# A minibinder for an orphan protein from Chromatiaceae

Target sequence: MKHISLTLLSLATANISAAQPVNTTPCYAAGEAQNYTAVLSECPALAAENDMFAHFFMATAIINSKTRLFDSELSADERAQRTFTLPTEEKIAISDAKQHLEAAVEQGHTNSHFLLGYILLETQLNMLPPSGRAGLICK

Starting binder: SEEIERFSIFFALAFMMIQEKDKETKEEILELLEDIVEELDEEEEKRLKKAMKKFLKNIGLEGAEELIEALEKGNFDDFFEALMKM

Modelled complex:
């Protein structure tokens, strides 16, 4: 069984330390600390100015606080069932996170590519090549 | 855009392949990666190679040099072979 959320967390923290000045803003400090409540309050202004790190932090906070997309306590069967029955509120949150991630990717934020890919693999069959979707769903 | 999403799926699959211990699962992921590359035109392929090299340099992965070298040779077959060995 794959533990996608552990991989996601590891890459997010590594990229933050390599790419930015020391945490001099509340948004970046919240993002580095993985304080999602603080990210959602502190980062929107910077994301509105198209700051790519703020976009990435917003996306991670939205996914982790408003969805169960990468909830490690879900079984493989529960994950498979949820793919077809996502609550409307989670669909909205996922769409919002994807918009943030695309904005970050357009500016060259590498770890946002990775997070976007995981979200797409977990949520949308239409985004996978036809030959590959069945294999991933079974696992 | 659709290209951004396709490249993001490719990156996620490649990293899953690196992390995967089960050979059968690695081969399934490889098949998906090959399918994505087969759908790319020449310009899209060049952009994917460039984006993947930048990604590998940024994450500091041990063994990334072999992956980057394979991409510089200009084919994904060597890249996929290197991924299988990791």

All structures and binding outcomes here are computer predictions, not measurements.

## Round 1: F to M at position 15, L to I at 32, N to D at 75

Together, these binder mutations are predicted to boost binding and become the parent sequence. M15 keeps the phenylalanine's contact with target F114 but loses target L11. I32 reaches beyond target G132 to P129 and L136, which suit a nonpolar side chain. Loop position 75 makes no lasting contact either way. Elsewhere, binder F7 gains target H113, and binder K54 hydrogen-bonds to target G108's backbone. No single mutation can be credited.

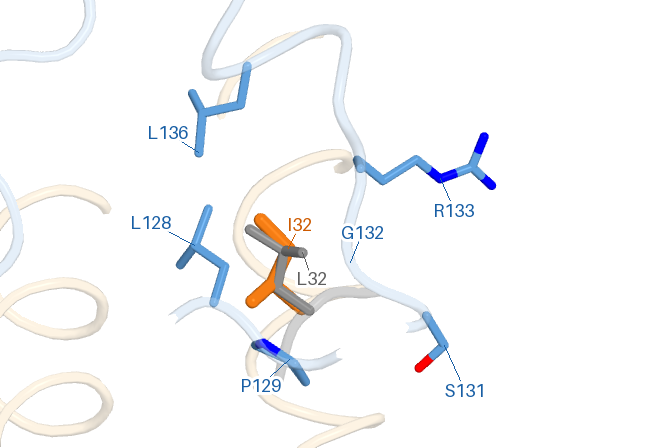
L to I at position 32 near target P129, G132 and L136, with the old side chain gray, the new orange and the target blue. The close-ups each come from a single predicted structure, whose polar contacts are dashed; some don't hold up in repeat predictions, and the text doesn't count them.

## Round 2: E to N at position 28

This mutation is expected to hurt and is dropped. E28, in the binder's second helix, forms a salt bridge with target K139. Shorter, neutral asparagine only grazes target S131, so the lost charge pairing is the likely cost.

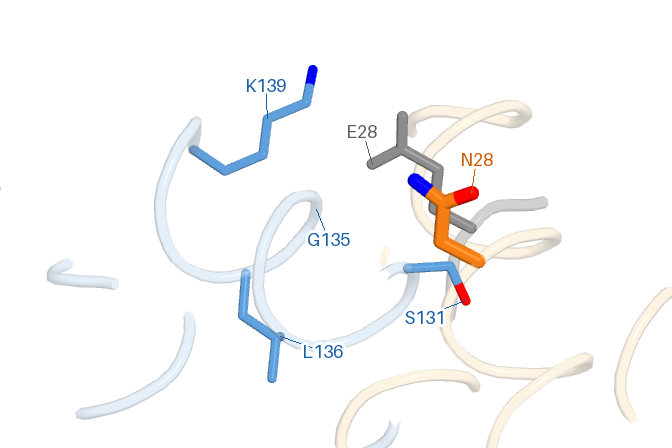
E to N at position 28, near target S131 and K139.

## Round 3: F to E at position 11, E to R at 31, F to Y at 55

The combination ranks far lower, so the parent stays. E11 hydrogen-bonds to target H113, but both it and Y55 lose the target F114 contact their phenylalanines made. R31 merely brushes target S131. The binder shifts, and its S8 loses its hydrogen bonds to H113. Disrupted aromatic packing may explain the drop.

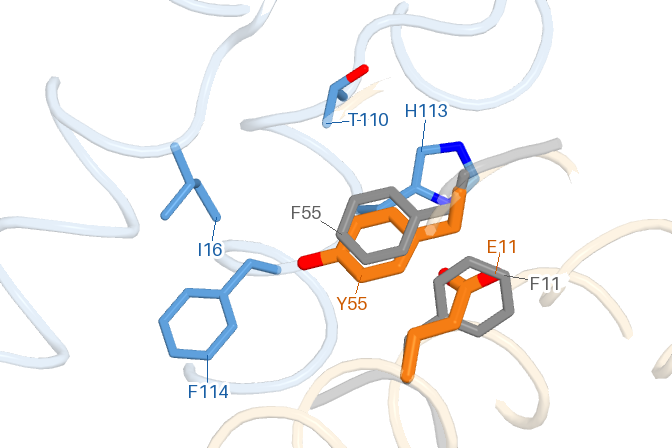
F to E at position 11 and F to Y at 55 near target H113 and F114, with the old binder overlaid on the new pose.

## Round 4: S to F at position 8

This mutation is predicted to weaken binding sharply and is discarded. S8, in the binder's first helix, hydrogen-bonds to target H113, including its backbone. Phenylalanine adds contact with target V105 and L120 but cannot make those bonds, and the binder moves. The site appears to need a small, polar residue.

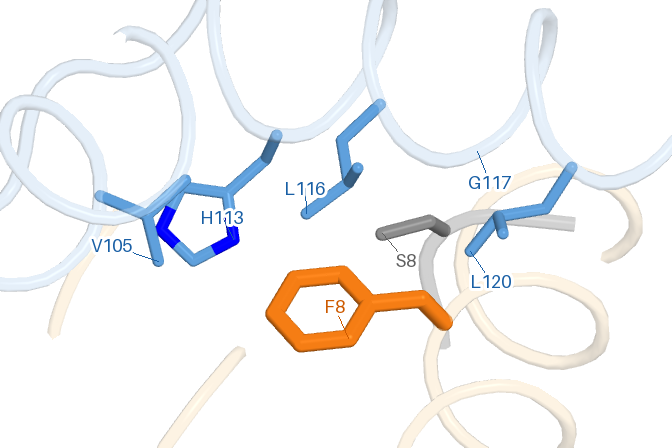
S to F at position 8, among target V105, H113, L116 and L120.

## Round 5: Q to K at position 19, E to F at 20, I to W at 32

This variant is predicted to bind much more weakly and is set aside. Binder Q19 hydrogen-bonds to the backbone of target H3 and S5, whereas lysine only skims target T7. F20 gains target I4, and W32 spreads onto target L121, L128 and R133. The added packing may not repay the lost hydrogen bonds.

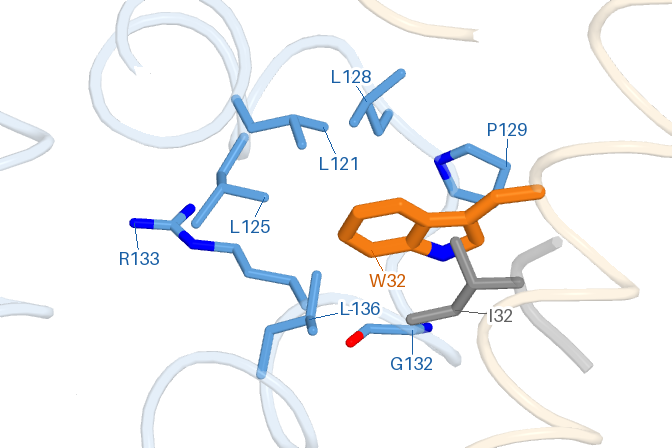
I to W at position 32, near target L121, L128, R133 and L136.

## Round 6: I to Y at position 4, E to S at 20, I to L at 59

A large predicted loss of binding rules these out. Y4 keeps target V105 and adds E106, while position 20 stays free of steady contacts. L59 lies against target N15 without the backbone hydrogen bond I59 made. Binder F7 and F11 lose target H113 and F114 respectively, which may matter more than the local changes.

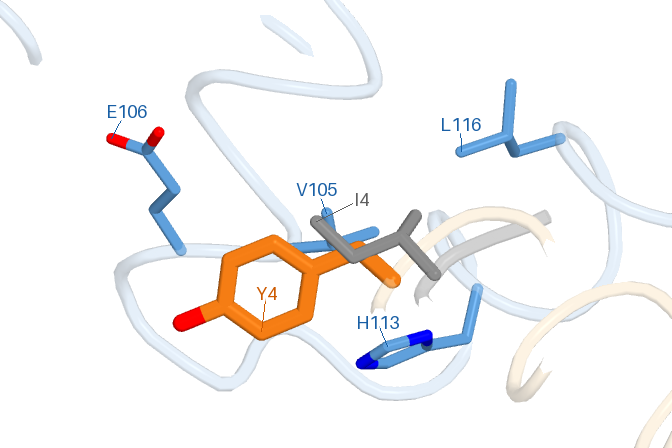
I to Y at position 4, near target V105 and E106.

## Round 7: E to I at position 28

Isoleucine is predicted to diminish binding, and glutamate stays. The salt bridge with target K139 gives way to nonpolar contact with target G135. As with asparagine, removing the negative charge seems to be the problem.

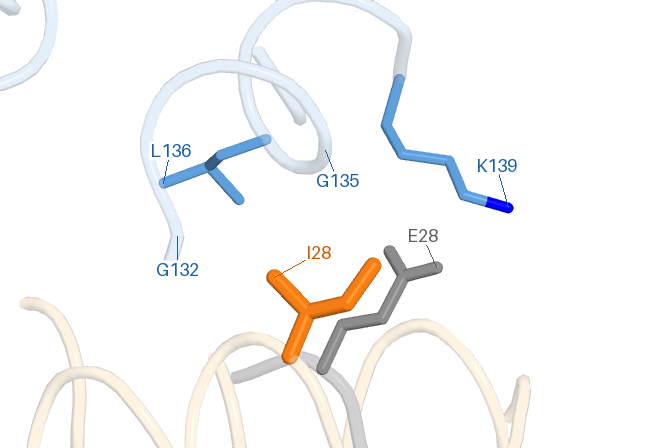
E to I at position 28, near target G135 and K139.

## Round 8: M to D at position 16, D to I at 35, E to T at 39

These mutations are expected to hurt badly and are not kept. Binder M16 rests against target K2, H3 and I4, but short, charged aspartate retains only I4, a poor chemical match. I35 gives up a hydrogen bond to target S131 and joins T39 against target C138. Either loss could contribute.

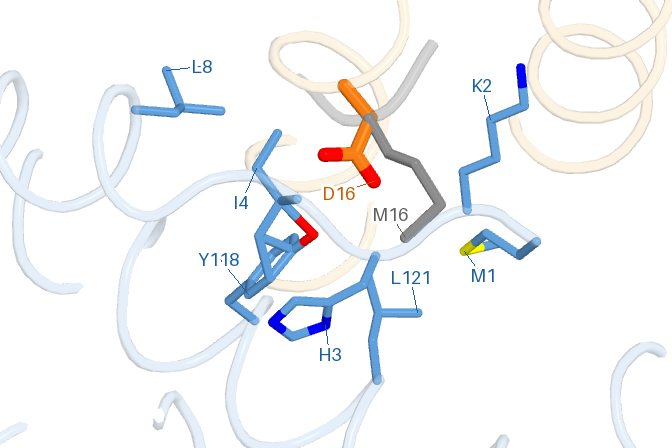
M to D at position 16, near target K2, H3 and I4.

## Round 9: T to D at position 25, I to S at 59, L to F at 61

The variant ranks lower, leaving the parent unchanged. D25 gains a salt bridge with target K139, but S59 loses the backbone hydrogen bond to target N15, and F61 loses a faint contact with target L11. The binder shifts, and the new bridge apparently cannot compensate.

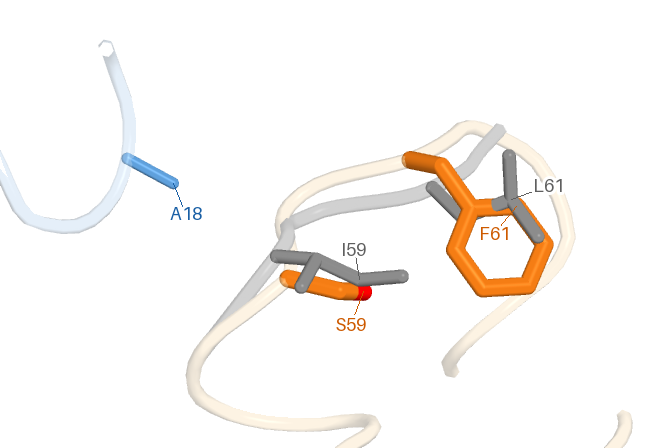
I to S at position 59 and L to F at 61 with target A18, the old binder overlaid on the new pose.

## Round 10: E to Q at position 44

Glutamine is predicted to strengthen binding and joins the parent sequence. It removes a negative charge from the binder's third helix. Neither residue touches the target consistently, so contacts do not explain the gain.

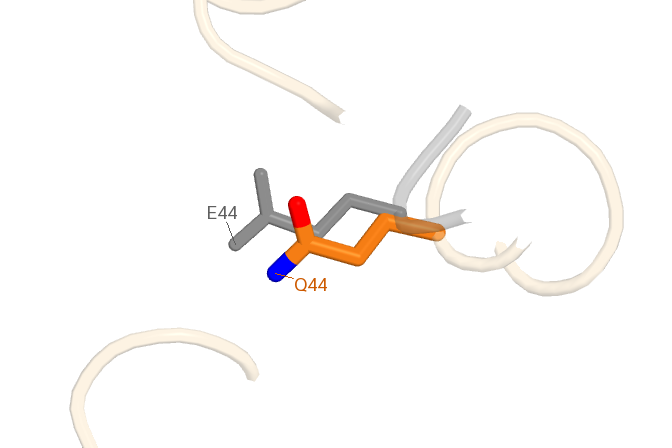
E to Q at position 44, with no target residue close enough to draw.

## Round 11: I to L at position 9, F to N at 11, D to Q at 35

Predicted binding weakens greatly, and the mutations are dropped. L9 moves from target L120 to L121 and L125. N11 keeps only F114 of the target patch formed by T110, H113 and F114. Q35 loses the salt bridge that D35 makes with target R133 in this parent. The lost ring and lost charge are both plausible causes.

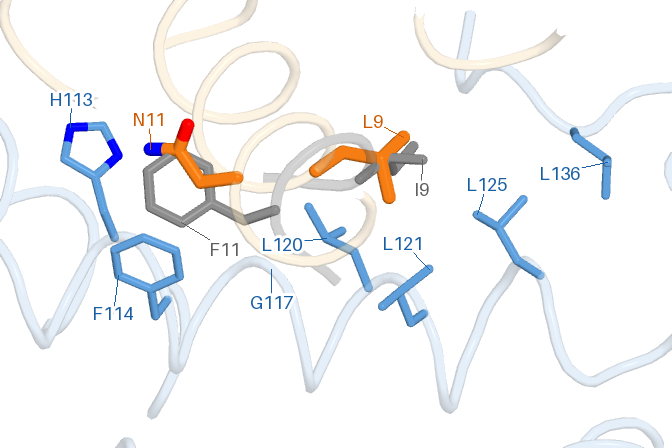
I to L at position 9 and F to N at 11, near target H113, F114, L120 and L121.

## Round 12: N to W at position 58

Tryptophan ranks far lower and is rejected. Binder N58 hydrogen-bonds to target T110, while the bulky ring lies against target I16 and A19 instead. A compact polar side chain seems to fit better.

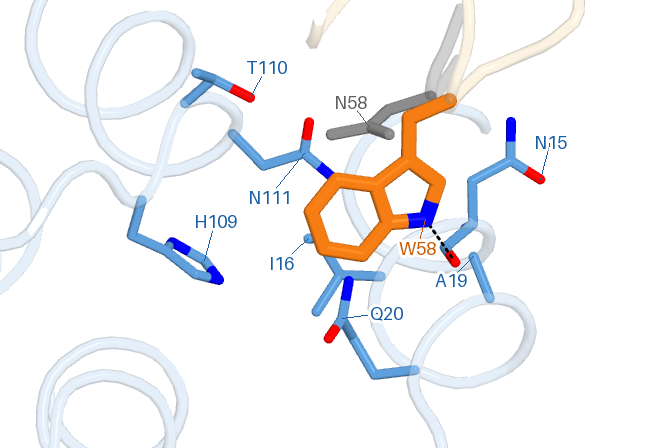
N to W at position 58, near target I16, A19 and T110.

## Round 13: F to L at position 7, F to S at 11, N to W at 58

This set is predicted to diminish binding severely, so the parent stands. L7 still meets target H113, but little S11 hardly reaches H113 or F114. The binder shifts, and W58 touches target G108 and T110 without asparagine's hydrogen bond. Since W58 alone ranks far lower, the other mutations' effects are uncertain.

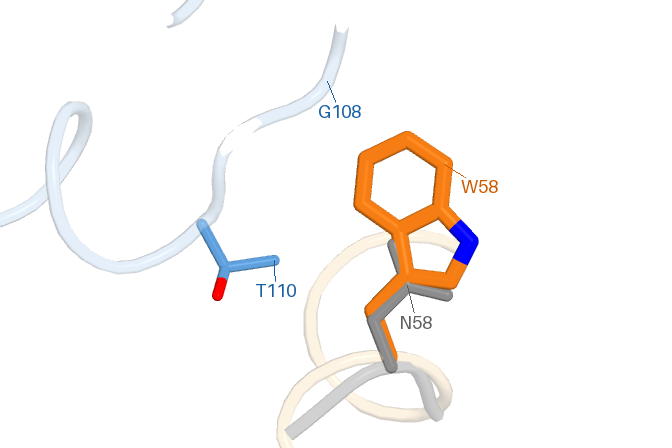
N to W at position 58 near target G108 and T110, with the old binder overlaid on the new pose.

## Round 14: D to H at position 35, K to M at 54, L to K at 61

The trio is expected to hurt considerably and is discarded. H35 trades the salt bridge with target R133 for contact with C138. Methionine cannot reproduce K54's hydrogen bond to target G108's backbone, and K61 loses a light touch on target L8. The binder moves and its F11 loses target T110 and F114, perhaps because those polar links are gone.

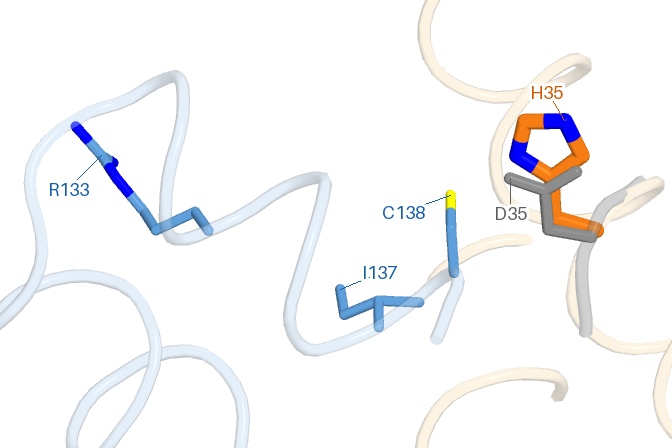
D to H at position 35, near target R133, I137 and C138.

## Round 15: M to W at position 16, A to L at 51, L to I at 61

This design is predicted to bind more tightly and becomes the parent sequence. M16 only grazes target L121 in the outgoing parent, whereas tryptophan's broad ring covers target H3, I4 and M127. L51 reaches target G108 and T110, where alanine scarcely met T110. I61 stays peripheral. The binder shifts, and its A12 gains target F114. Better-filled space probably helps, though the mutations' shares are unknown.

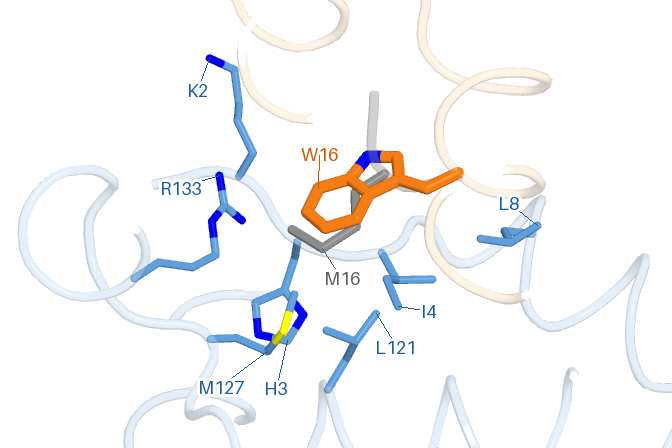
M to W at position 16, near target H3, I4, L121 and M127.

## Round 16: A to G at position 12, W to D at 16, N to K at 58

The variant ranks far lower and is dropped. In the parent, binder A12 sits against target F114 and G117, W16 against target H3, I4 and M127, and N58 against target A19. The variant cannot be placed reliably, so its contacts are unknown. Glycine may loosen the helix, and aspartate removes a large nonpolar surface.

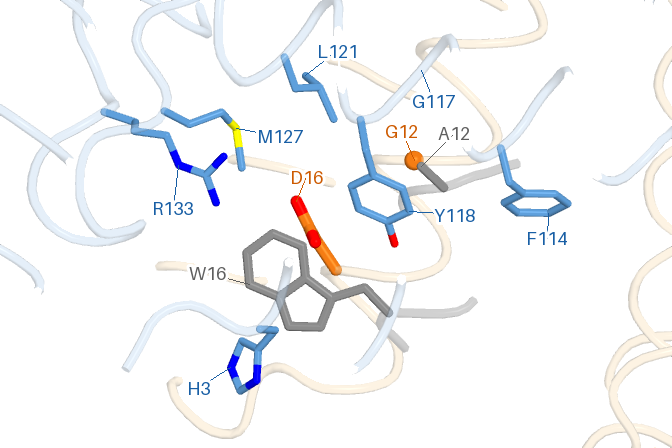
A to G at position 12 and W to D at 16, with target H3, F114, G117 and M127.

## Round 17: D to Y at position 22, I to V at 32, D to S at 35

Predicted binding is essentially unchanged, and the parent is retained. Loop position 22 has no steady contact either way. V32 loses target I137 and only brushes L128, while S35 gives up a marginal contact with target C138. D35 has no salt bridge in this parent, which may be why it can be replaced.

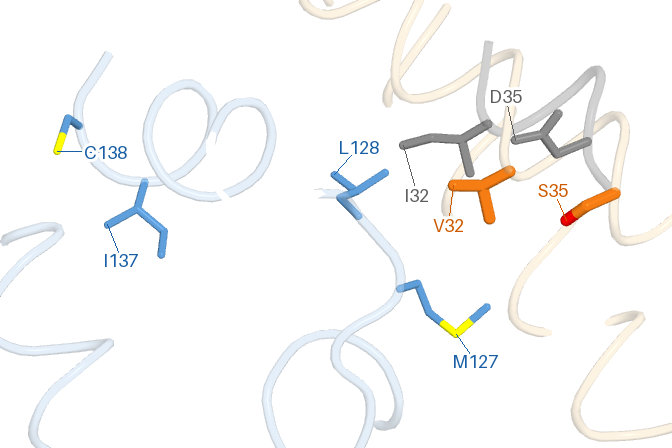
I to V at position 32 and D to S at 35, near target L128, I137 and C138.

## Round 18: T to Y at position 25

Tyrosine is predicted to weaken binding greatly and is not kept. The binder shifts, but neither side chain at this second-helix position holds a target contact, leaving the loss unexplained.

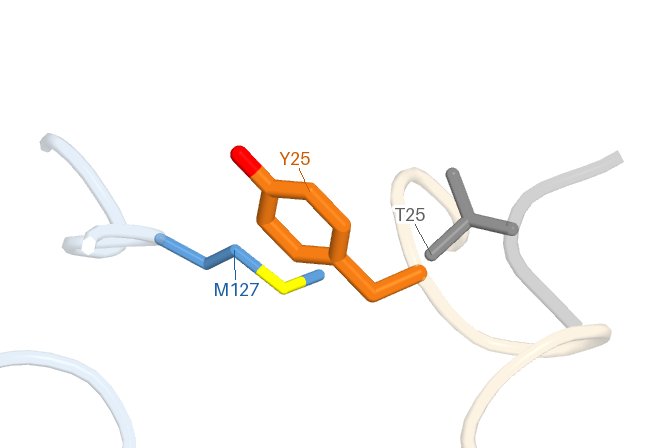
T to Y at position 25 with target M127, the old binder overlaid on the new pose.

## The final design

The best design carries the mutations of rounds 1, 10 and 15. It ranks far higher than the start, and its interface is confidently predicted.

Final binder: SEEIERFSIFFALAMWMIQEKDKETKEEILEILEDIVEELDEEQEKRLKKLMKKFLKNIGIEGAEELIEALEKGDFDDFFEALMKM

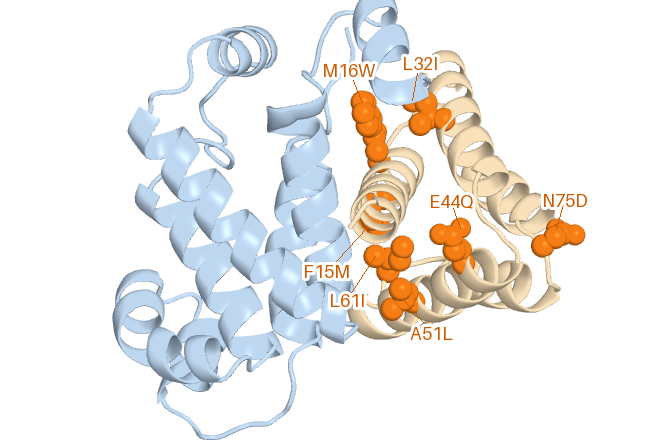
The final complex, with the target pale blue, the binder pale orange and side chains that differ from the start as orange spheres.

## What this target wants from a binder

The predictions favor a first helix laid along target H113, F114, G117, L120 and L121. Binder position 8 wants a small hydrogen-bonding residue such as serine, surrounded by nonpolar F7, I9, F11, A12 and L13. A large hydrophobic side chain appears to suit position 16. Every variant with a polar residue at 11 or aspartate at 16 ranks far lower, though always alongside other mutations.

In the second helix, the predictions favor glutamate at 28, which pairs with target K139 in earlier models and R133 in the final one. A medium aliphatic residue serves at 32, and position 35 appears tolerant of serine once its salt bridge is absent.

In the third helix, the favored design places L51, K54 and F55 around target T110, with K54 bonding to target G108's backbone. Glutamine is preferred to glutamate at 44, for unclear reasons.

The clearest things to avoid, each ranking lower on its own, are a neutral residue at 28, phenylalanine at 8, tyrosine at 25 and tryptophan at 58.